Researcher: A tyrosine stands out on a loop between the helices of this site, beside a stretch of mostly hydrophobic surface. The target is a PCRF domain-containing protein from a Syntrophomonadaceae bacterium, possibly just one domain of it, and the binder is a 66-residue minibinder.

Target: MPTLMGLDKVHEINRLFADINHQKLLVEKLPQLEDQYQAAVNALYEIDLYDSHGGEELSAKAIELGKQLEEALKAQDKIKQLEEDLMNRYGILPAEDQAA

Starting binder: MLSKLSRSDEKELAAINAKYAAKLARVRRSAGRISIREVYRRTDAVMEEYLAERKRAKRRIKRRQQ

Modelled complex:
């Protein structure tokens, strides 16, 4: 039977899995974010001809999309680090390695 | 916040747009030679400069309308 001393480890393991799942959701958005970001940037190529106010809205949208995109790109690295933490600290294999 | 823009005010804002469209085009031309994360980093920097310059120009225009 696990003791109360094991509860801290169970909570840490659960936090690591929750963090991994959160990061995976961010990674799932990458293709959409890349498409939306490039569309916003491409539209900015045309602002010098047509709409002095539209460029600000497109730029603000592109900056927000860029922040989300950077977070998603970093999430790939974070998943690898979190999976290494699970293995190194607790001997727990990543879910993909457990599938067969 | 800005009332009706004069023709010269519209030209000032359009010049800012043209300047930053050119800067974005330069980043786009680099895309095959640098990493995708570096393309995004440079694009964000250009757009942040653009918004800052637009904000300063709009402040000047607003002062002229007062």
């Amino acid at each position: 039977m696990p003791t109360l001393m094991g509860l801290d480890k169970v909570h840490e393991i659960n936090r690591l899995f929750a963090d991994i799942n959160h990061q995976k959701l961010l990674v799932e958005k990458l293709p959409q974010l890349e498409d939306q970001y490039q569309a916003a940037v491409n539209a900015l190529y045309e602002i010098d001809l047509y709409d002095s106010h539209g460029g600000e809205e497109l730029s603000a949208k592109a900056i927000e999309l860029g922040k989300q995109l950077e977070e998603a790109l970093k999430a790939q690295d974070k998943i690898k680090q979190l999976e290494e933490d699970l293995m190194n600290r607790y001997g727990i294999l990543p879910a993909e390695d457990q599938a067969a | 916040m800005l009332s009706k823009l004069s023709r010269s005010d519209e030209k000032e804002l359009a010049a800012i747009n043209a300047k930053y469209a050119a800067k974005l085009a330069r980043v786009r031309r680099s895309a095959g030679r640098i990493s995708i994360r570096e393309v995004y980093r440079r694009t964000d920097a250009v757009m942040e400069e653009y918004l800052a310059e637009r904000k300063r120009a709009k402040r000047r225009i607003k002062r002229r309308q007062q």

How do they fit together?

Modeller: Every structure and binding outcome here comes from computation rather than measurement. The binder's second helix lies along target Y37, S59, I63 and L69, while its first helix meets target L44, Y45 and I47. Each variant is compared with the parent, the best design so far.

Researcher: What does R28V do in the binder's first helix?

Modeller: R28 rests against target Y45. Predicted affinity falls with valine, and the variant has no reliable pose. A short, branched side chain probably cannot reach across the ring as arginine does.

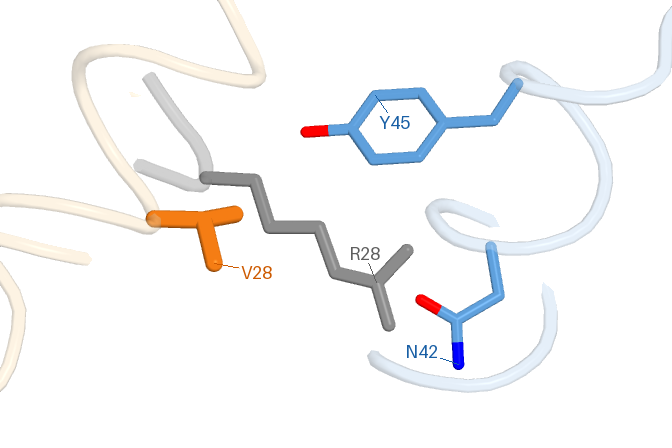
Binder R28V near target N42 and Y45, with the old side chain gray, the new one orange and target residues blue. Here and below, any dashes link polar atoms that lie close in one sampled model; some don't hold up in repeat predictions, and the text doesn't count them.

Researcher: And L51Q, in the second helix?

Modeller: Binder L51 packs against target E56, S59 and I63. The variant ranks worse, and its placement is uncertain. Glutamine is similar in size but polar, so this patch may prefer a hydrocarbon cover.

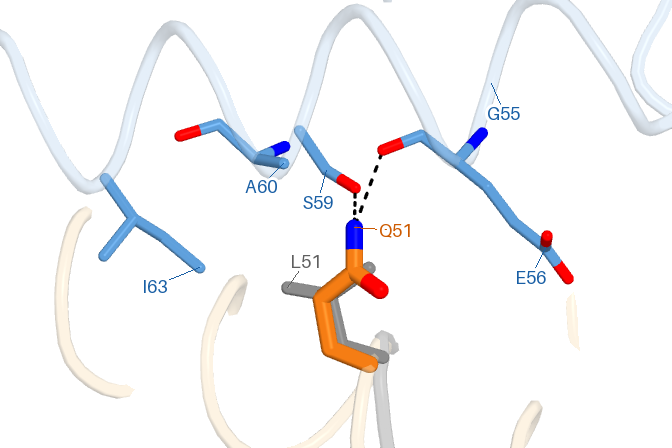
Binder L51Q with target E56, S59, A60 and I63.

Researcher: What about Y20R together with D44I?

Modeller: Binder Y20, in the first helix, has no consistent contact, while D44, in the second, hydrogen-bonds to target Y37. The pair brings a predicted gain and becomes the parent. I44 packs against target G66, and R20 brushes target L44, I47, G55 and S59. Binder A14 now meets the loop tyrosine, target Y50, and binder N17 hydrogen-bonds to the backbone of target L49. Some contacts go, including the salt bridge from binder R37 to target E70. Isoleucine plausibly suits the open surface over a glycine better than a charge does, but neither mutation can be credited alone.

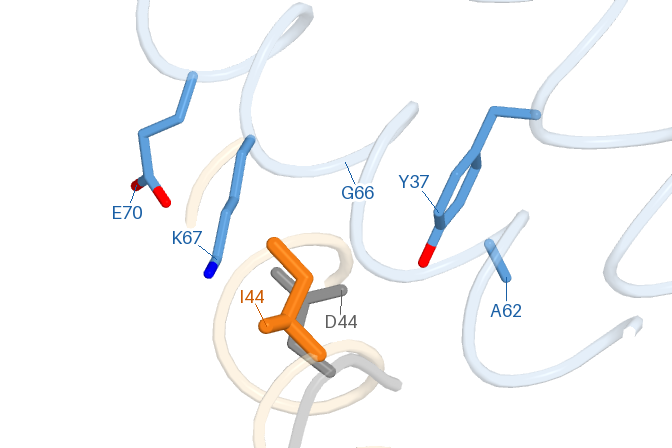
Binder D44I with target Y37, A62, G66, K67 and E70.

Researcher: How does A21S with Y50L compare?

Modeller: Binder A21 grazes target Y45, and the binder's own Y50, in the second helix, lies over target G55, E56 and S59. This variant scores far below the parent, with no dependable pose. Leucine may cover that shallow surface less well than a broad ring, though the serine could also contribute.

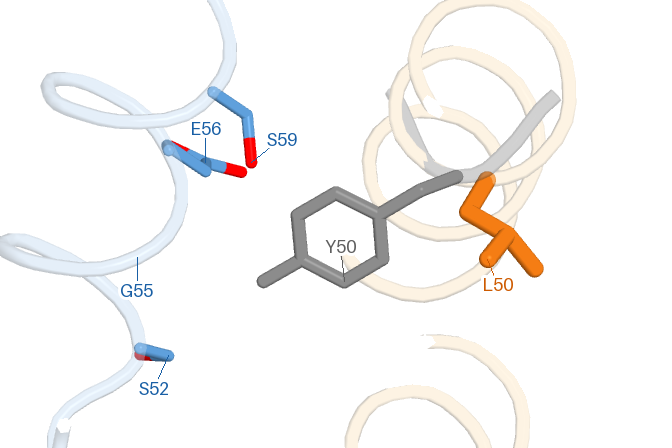
Binder Y50L with target S52, G55, E56 and S59.

Researcher: What happens with R28S?

Modeller: In this parent, binder R28 hydrogen-bonds to target N42 as well as packing on Y45. Serine is predicted to diminish binding. It makes only glancing contact with Y45, and binder N17 loses a hydrogen bond to target S52. Valine and serine differ in polarity but are both short, which suggests that reach matters here.

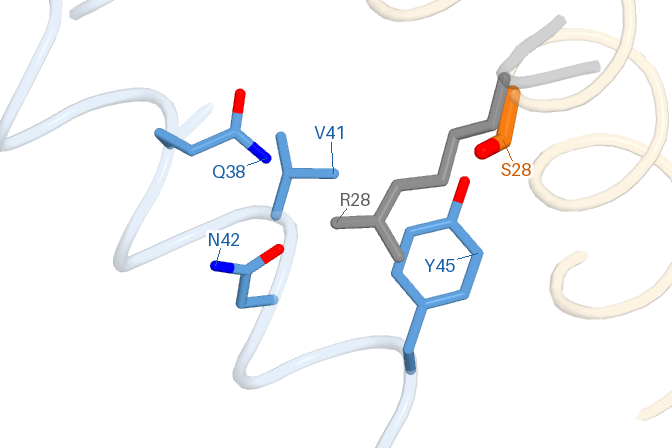
Binder R28S with target Q38, V41, N42 and Y45.

Researcher: And N17D?

Modeller: Binder N17, in the first helix, packs against target L49 and hydrogen-bonds to its backbone and to S52. The outcome is a predicted loss. D17 keeps only a faint contact with L49, and a salt bridge from binder R41 to target E70 disappears. Aspartate has asparagine's shape but cannot donate a hydrogen bond, which is probably what the loop needs.

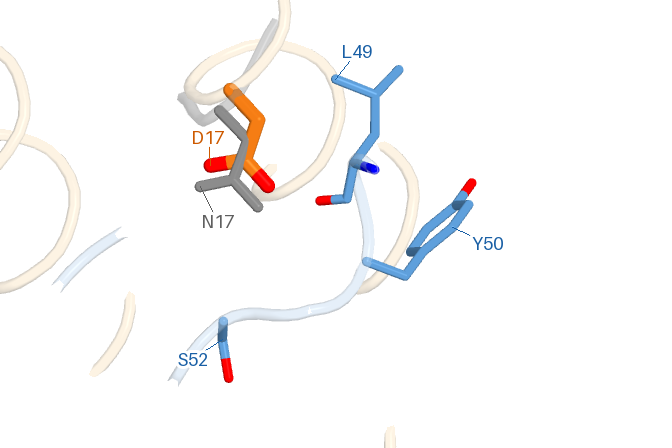
Binder N17D with target L49, Y50 and S52.

Researcher: What comes of R41D with L51H?

Modeller: Both are in the binder's second helix, where R41 pairs with target E70 and L51 covers target E56, S59 and A60. Predicted affinity falls sharply, and no trustworthy pose emerges. Aspartate would face a like charge, and histidine would put a polar ring on the leucine's patch. Either or both could be responsible.

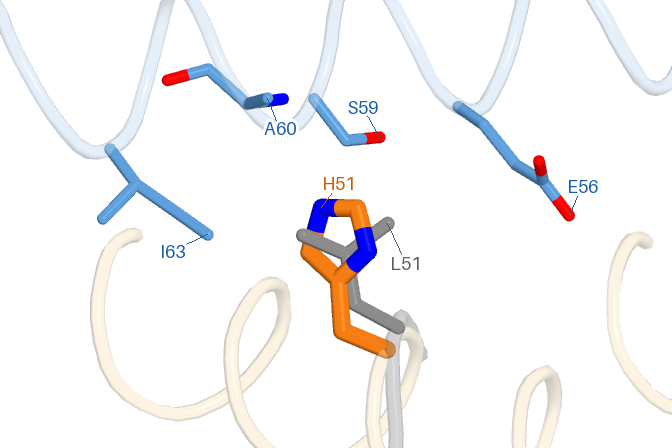
Binder L51H, laid onto the parent's pose, with target E56, S59, A60 and I63.

Researcher: What about M47L?

Modeller: Binder M47 sits midway along the second helix, against target L44, S59 and I63. Leucine ranks far better, so this variant becomes the parent, carrying Y20R and D44I too. L47 touches the same residues, and binder T43 loses its packing on target Y37, so the contacts do not explain the gain. Leucine may fit the hydrophobic hollow more snugly, with less flexibility to give up than methionine.

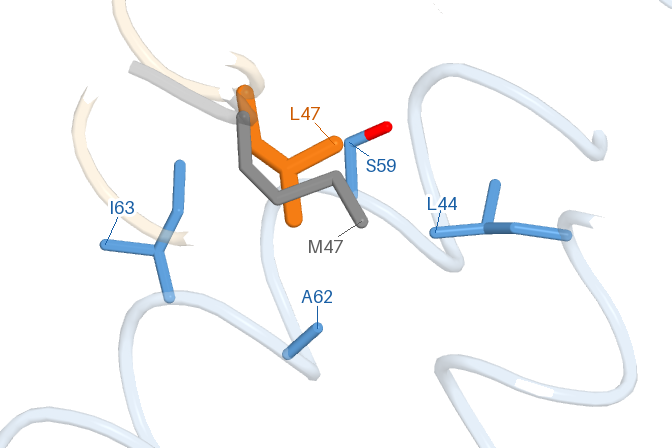
Binder M47L with target L44, S59, A62 and I63.

Researcher: And E48Y combined with L51R?

Modeller: Binder E48 packs on target I63 and forms a salt bridge with K67, while L51 still covers target E56, S59 and A60. There is a large predicted loss, and the binder cannot be placed with confidence. Tyrosine gives up the charge pairing, and arginine brings a bulky charged group to a packing position. Their shares cannot be separated.

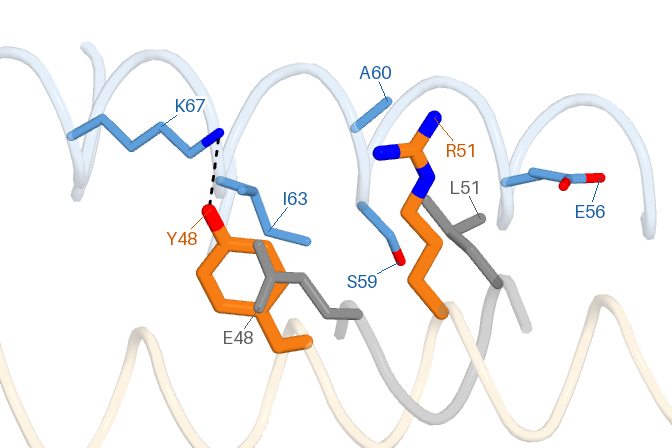
Binder L51R and E48Y with target E56, S59, A60, I63 and K67.

Researcher: How does N17Q fare with L47R?

Modeller: Binder N17 holds the target loop at L49 and S52, and L47 fills the hollow by target L44, S59 and I63. The combination ranks far worse and yields no reliable pose. Burying arginine among hydrophobic residues is a likely cost, although glutamine's extra length might also upset the loop's hydrogen bonds.

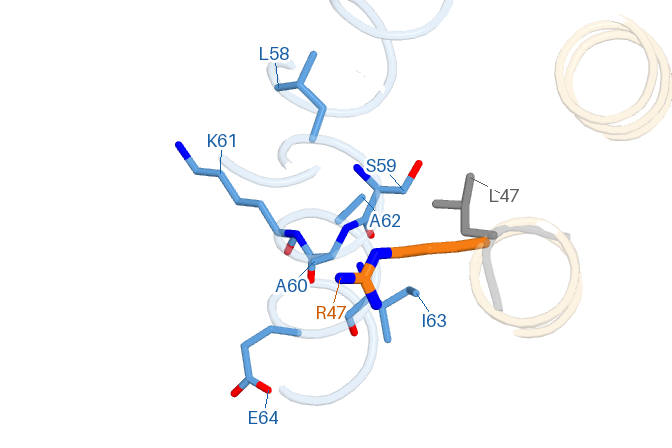
Binder L47R, laid onto the parent's pose, with target S59, A62, I63 and their neighbours.

Researcher: What if E10A accompanies L51Q?

Modeller: Binder E10, in the first helix, has no lasting contact, and L51 packs on target E56, S59 and A60. The variant scores below the parent. A10 also stays clear of the target. Q51 hydrogen-bonds to the backbone of target E56, but the leucine's packing is gone, and binder I44 loses contact with target I63. Since L51Q also ranks worse alone, the new bond probably fails to repay the lost packing.

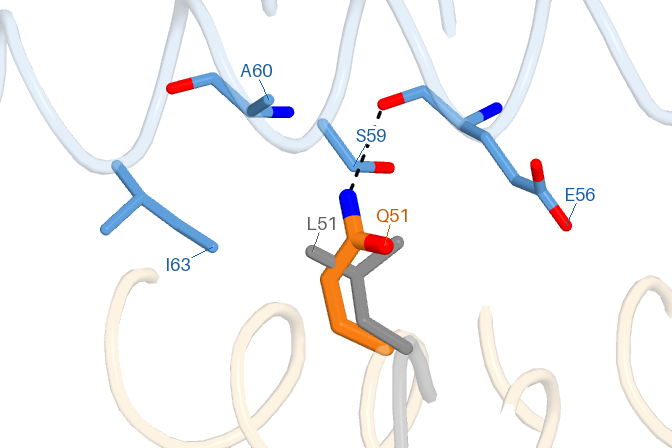
Binder L51Q with target E56, S59, A60 and I63.

Researcher: And N17D, now that the parent has L47?

Modeller: Binder N17 makes the same hydrogen bonds to the backbone of target L49 and to S52. Predicted affinity falls again. D17 merely skims S52, which supports the inference that this position needs a neutral hydrogen-bond donor.

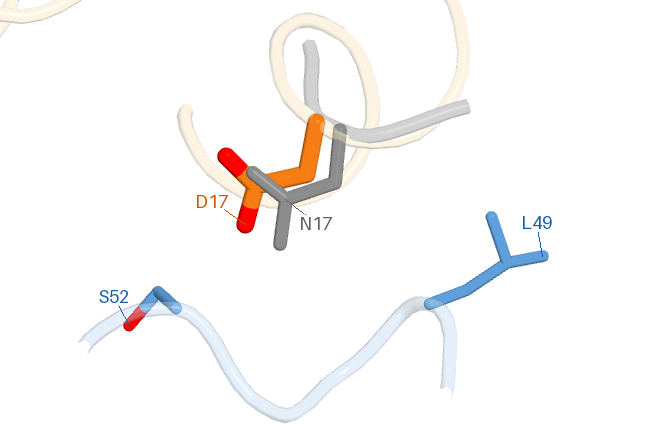
Binder N17D with target L49 and S52.

Researcher: What does S30T do?

Modeller: Binder S30, in the first helix, makes no regular contact with the target. The variant ranks about level, and the parent stays. T30 makes none either, so its extra methyl group apparently has nothing to meet.

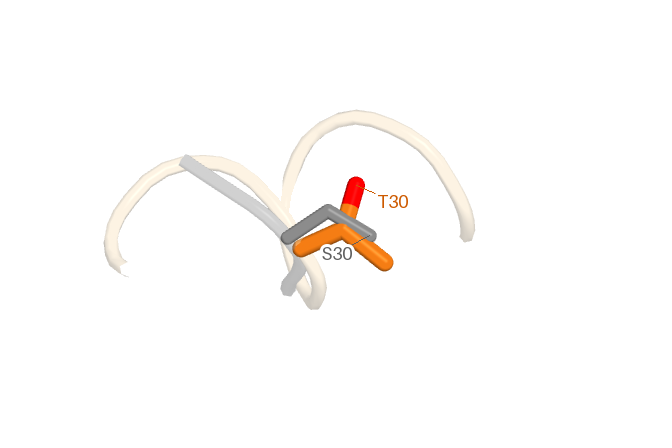
Binder S30T, with no target residue close enough to draw.

Researcher: And S6T?

Modeller: Binder S6 lies in the loop near the N-terminus, off the interface. Predicted affinity is essentially unchanged, and the mutation is not kept. Threonine likewise stays away from the target and offers a similar hydroxyl.

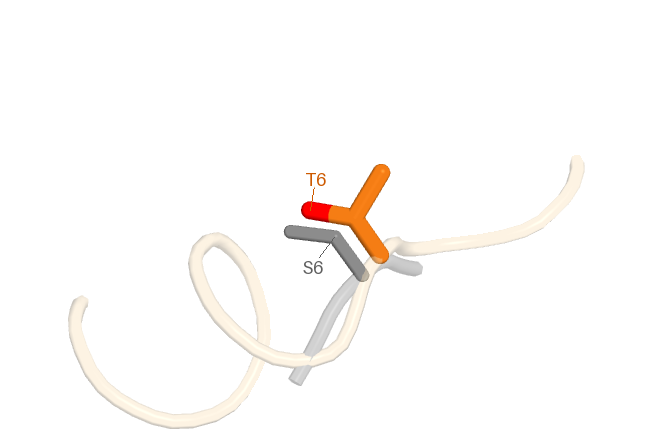
Binder S6T, with no target residue in range to draw.

Researcher: What about K4P?

Modeller: Binder K4 is in that same loop, without a steady partner. The variant scores alongside the parent, which remains in place. P4 gains no contact, and a loop can presumably accept proline's backbone restriction more easily than a helix could.

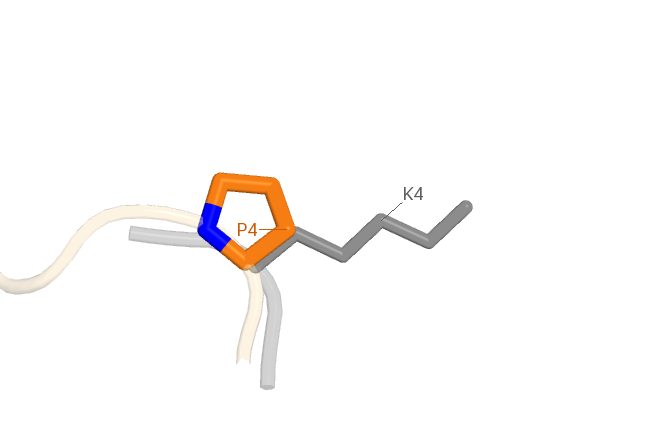
Binder K4P, with no target residue near enough to show.

Researcher: How about A25L with L47W?

Modeller: Binder A25, in the first helix, lightly touches target Y45, and L47 packs on target L44, S59 and I63. Together the mutations are predicted to diminish binding. The binder adopts a different pose, with L25 against target L49 and W47 against target L44, G55 and S59, away from I63. Tryptophan may be too large for the hollow, though the added bulk at position 25 could also drive the shift.

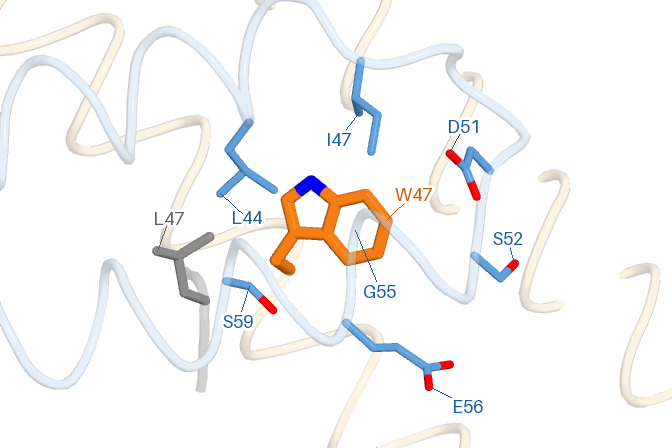
Binder L47W with target L44, I47, G55, E56 and S59.

Researcher: And K58E?

Modeller: Binder K58, farther along the second helix, forms a salt bridge with target E56. Reversing the charge leaves the ranking about the same, so the parent stands. E58 sits near the like charge of E56, and binder T43 gains a hydrogen bond to target Y37. The salt bridge may be worth little at this edge of the interface, or the new bond may offset its loss.

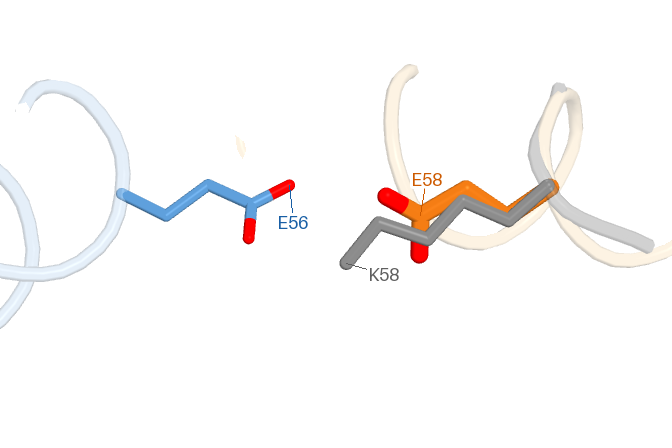
Binder K58E with target E56.

Researcher: Which design is best overall?

Modeller: The one carrying Y20R, D44I and M47L. It ranks far better than the start, and its predicted interface is confident.

Final binder: MLSKLSRSDEKELAAINAKRAAKLARVRRSAGRISIREVYRRTIAVLEEYLAERKRAKRRIKRRQQ

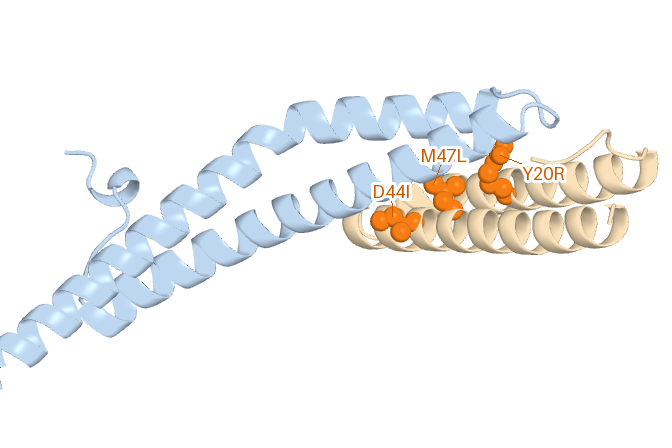
The final complex, with the target pale blue, the binder pale orange and side chains that differ from the start as orange spheres.

Researcher: So what does this target want from a binder?

Modeller: The predictions favor a hydrophobic stripe along the binder's second helix. That means leucine at 47 against target L44, S59 and I63, and leucine at 51 over target E56, S59 and A60. Isoleucine at 44 extends the stripe across target I63, G66 and K67, though its support is shared with arginine at 20. Binder Y40 and Y50 flank it with aromatic rings.

On the first helix, they favor asparagine at 17 to hydrogen-bond with the target's L49 backbone and S52, and a long side chain such as arginine at 28 to reach target Y45. Salt bridges line the edges, including binder E48 with target K67 and binder R54 with target E56, but neither is examined alone. Binder positions 4, 6, 30 and 58 tolerate the mutations tried.

The predictions weigh against short side chains at binder position 28, aspartate at 17 and polar replacements at 51. On the weaker evidence of paired mutations, they also discourage charge or extra bulk at 47 and removing the ring at 50.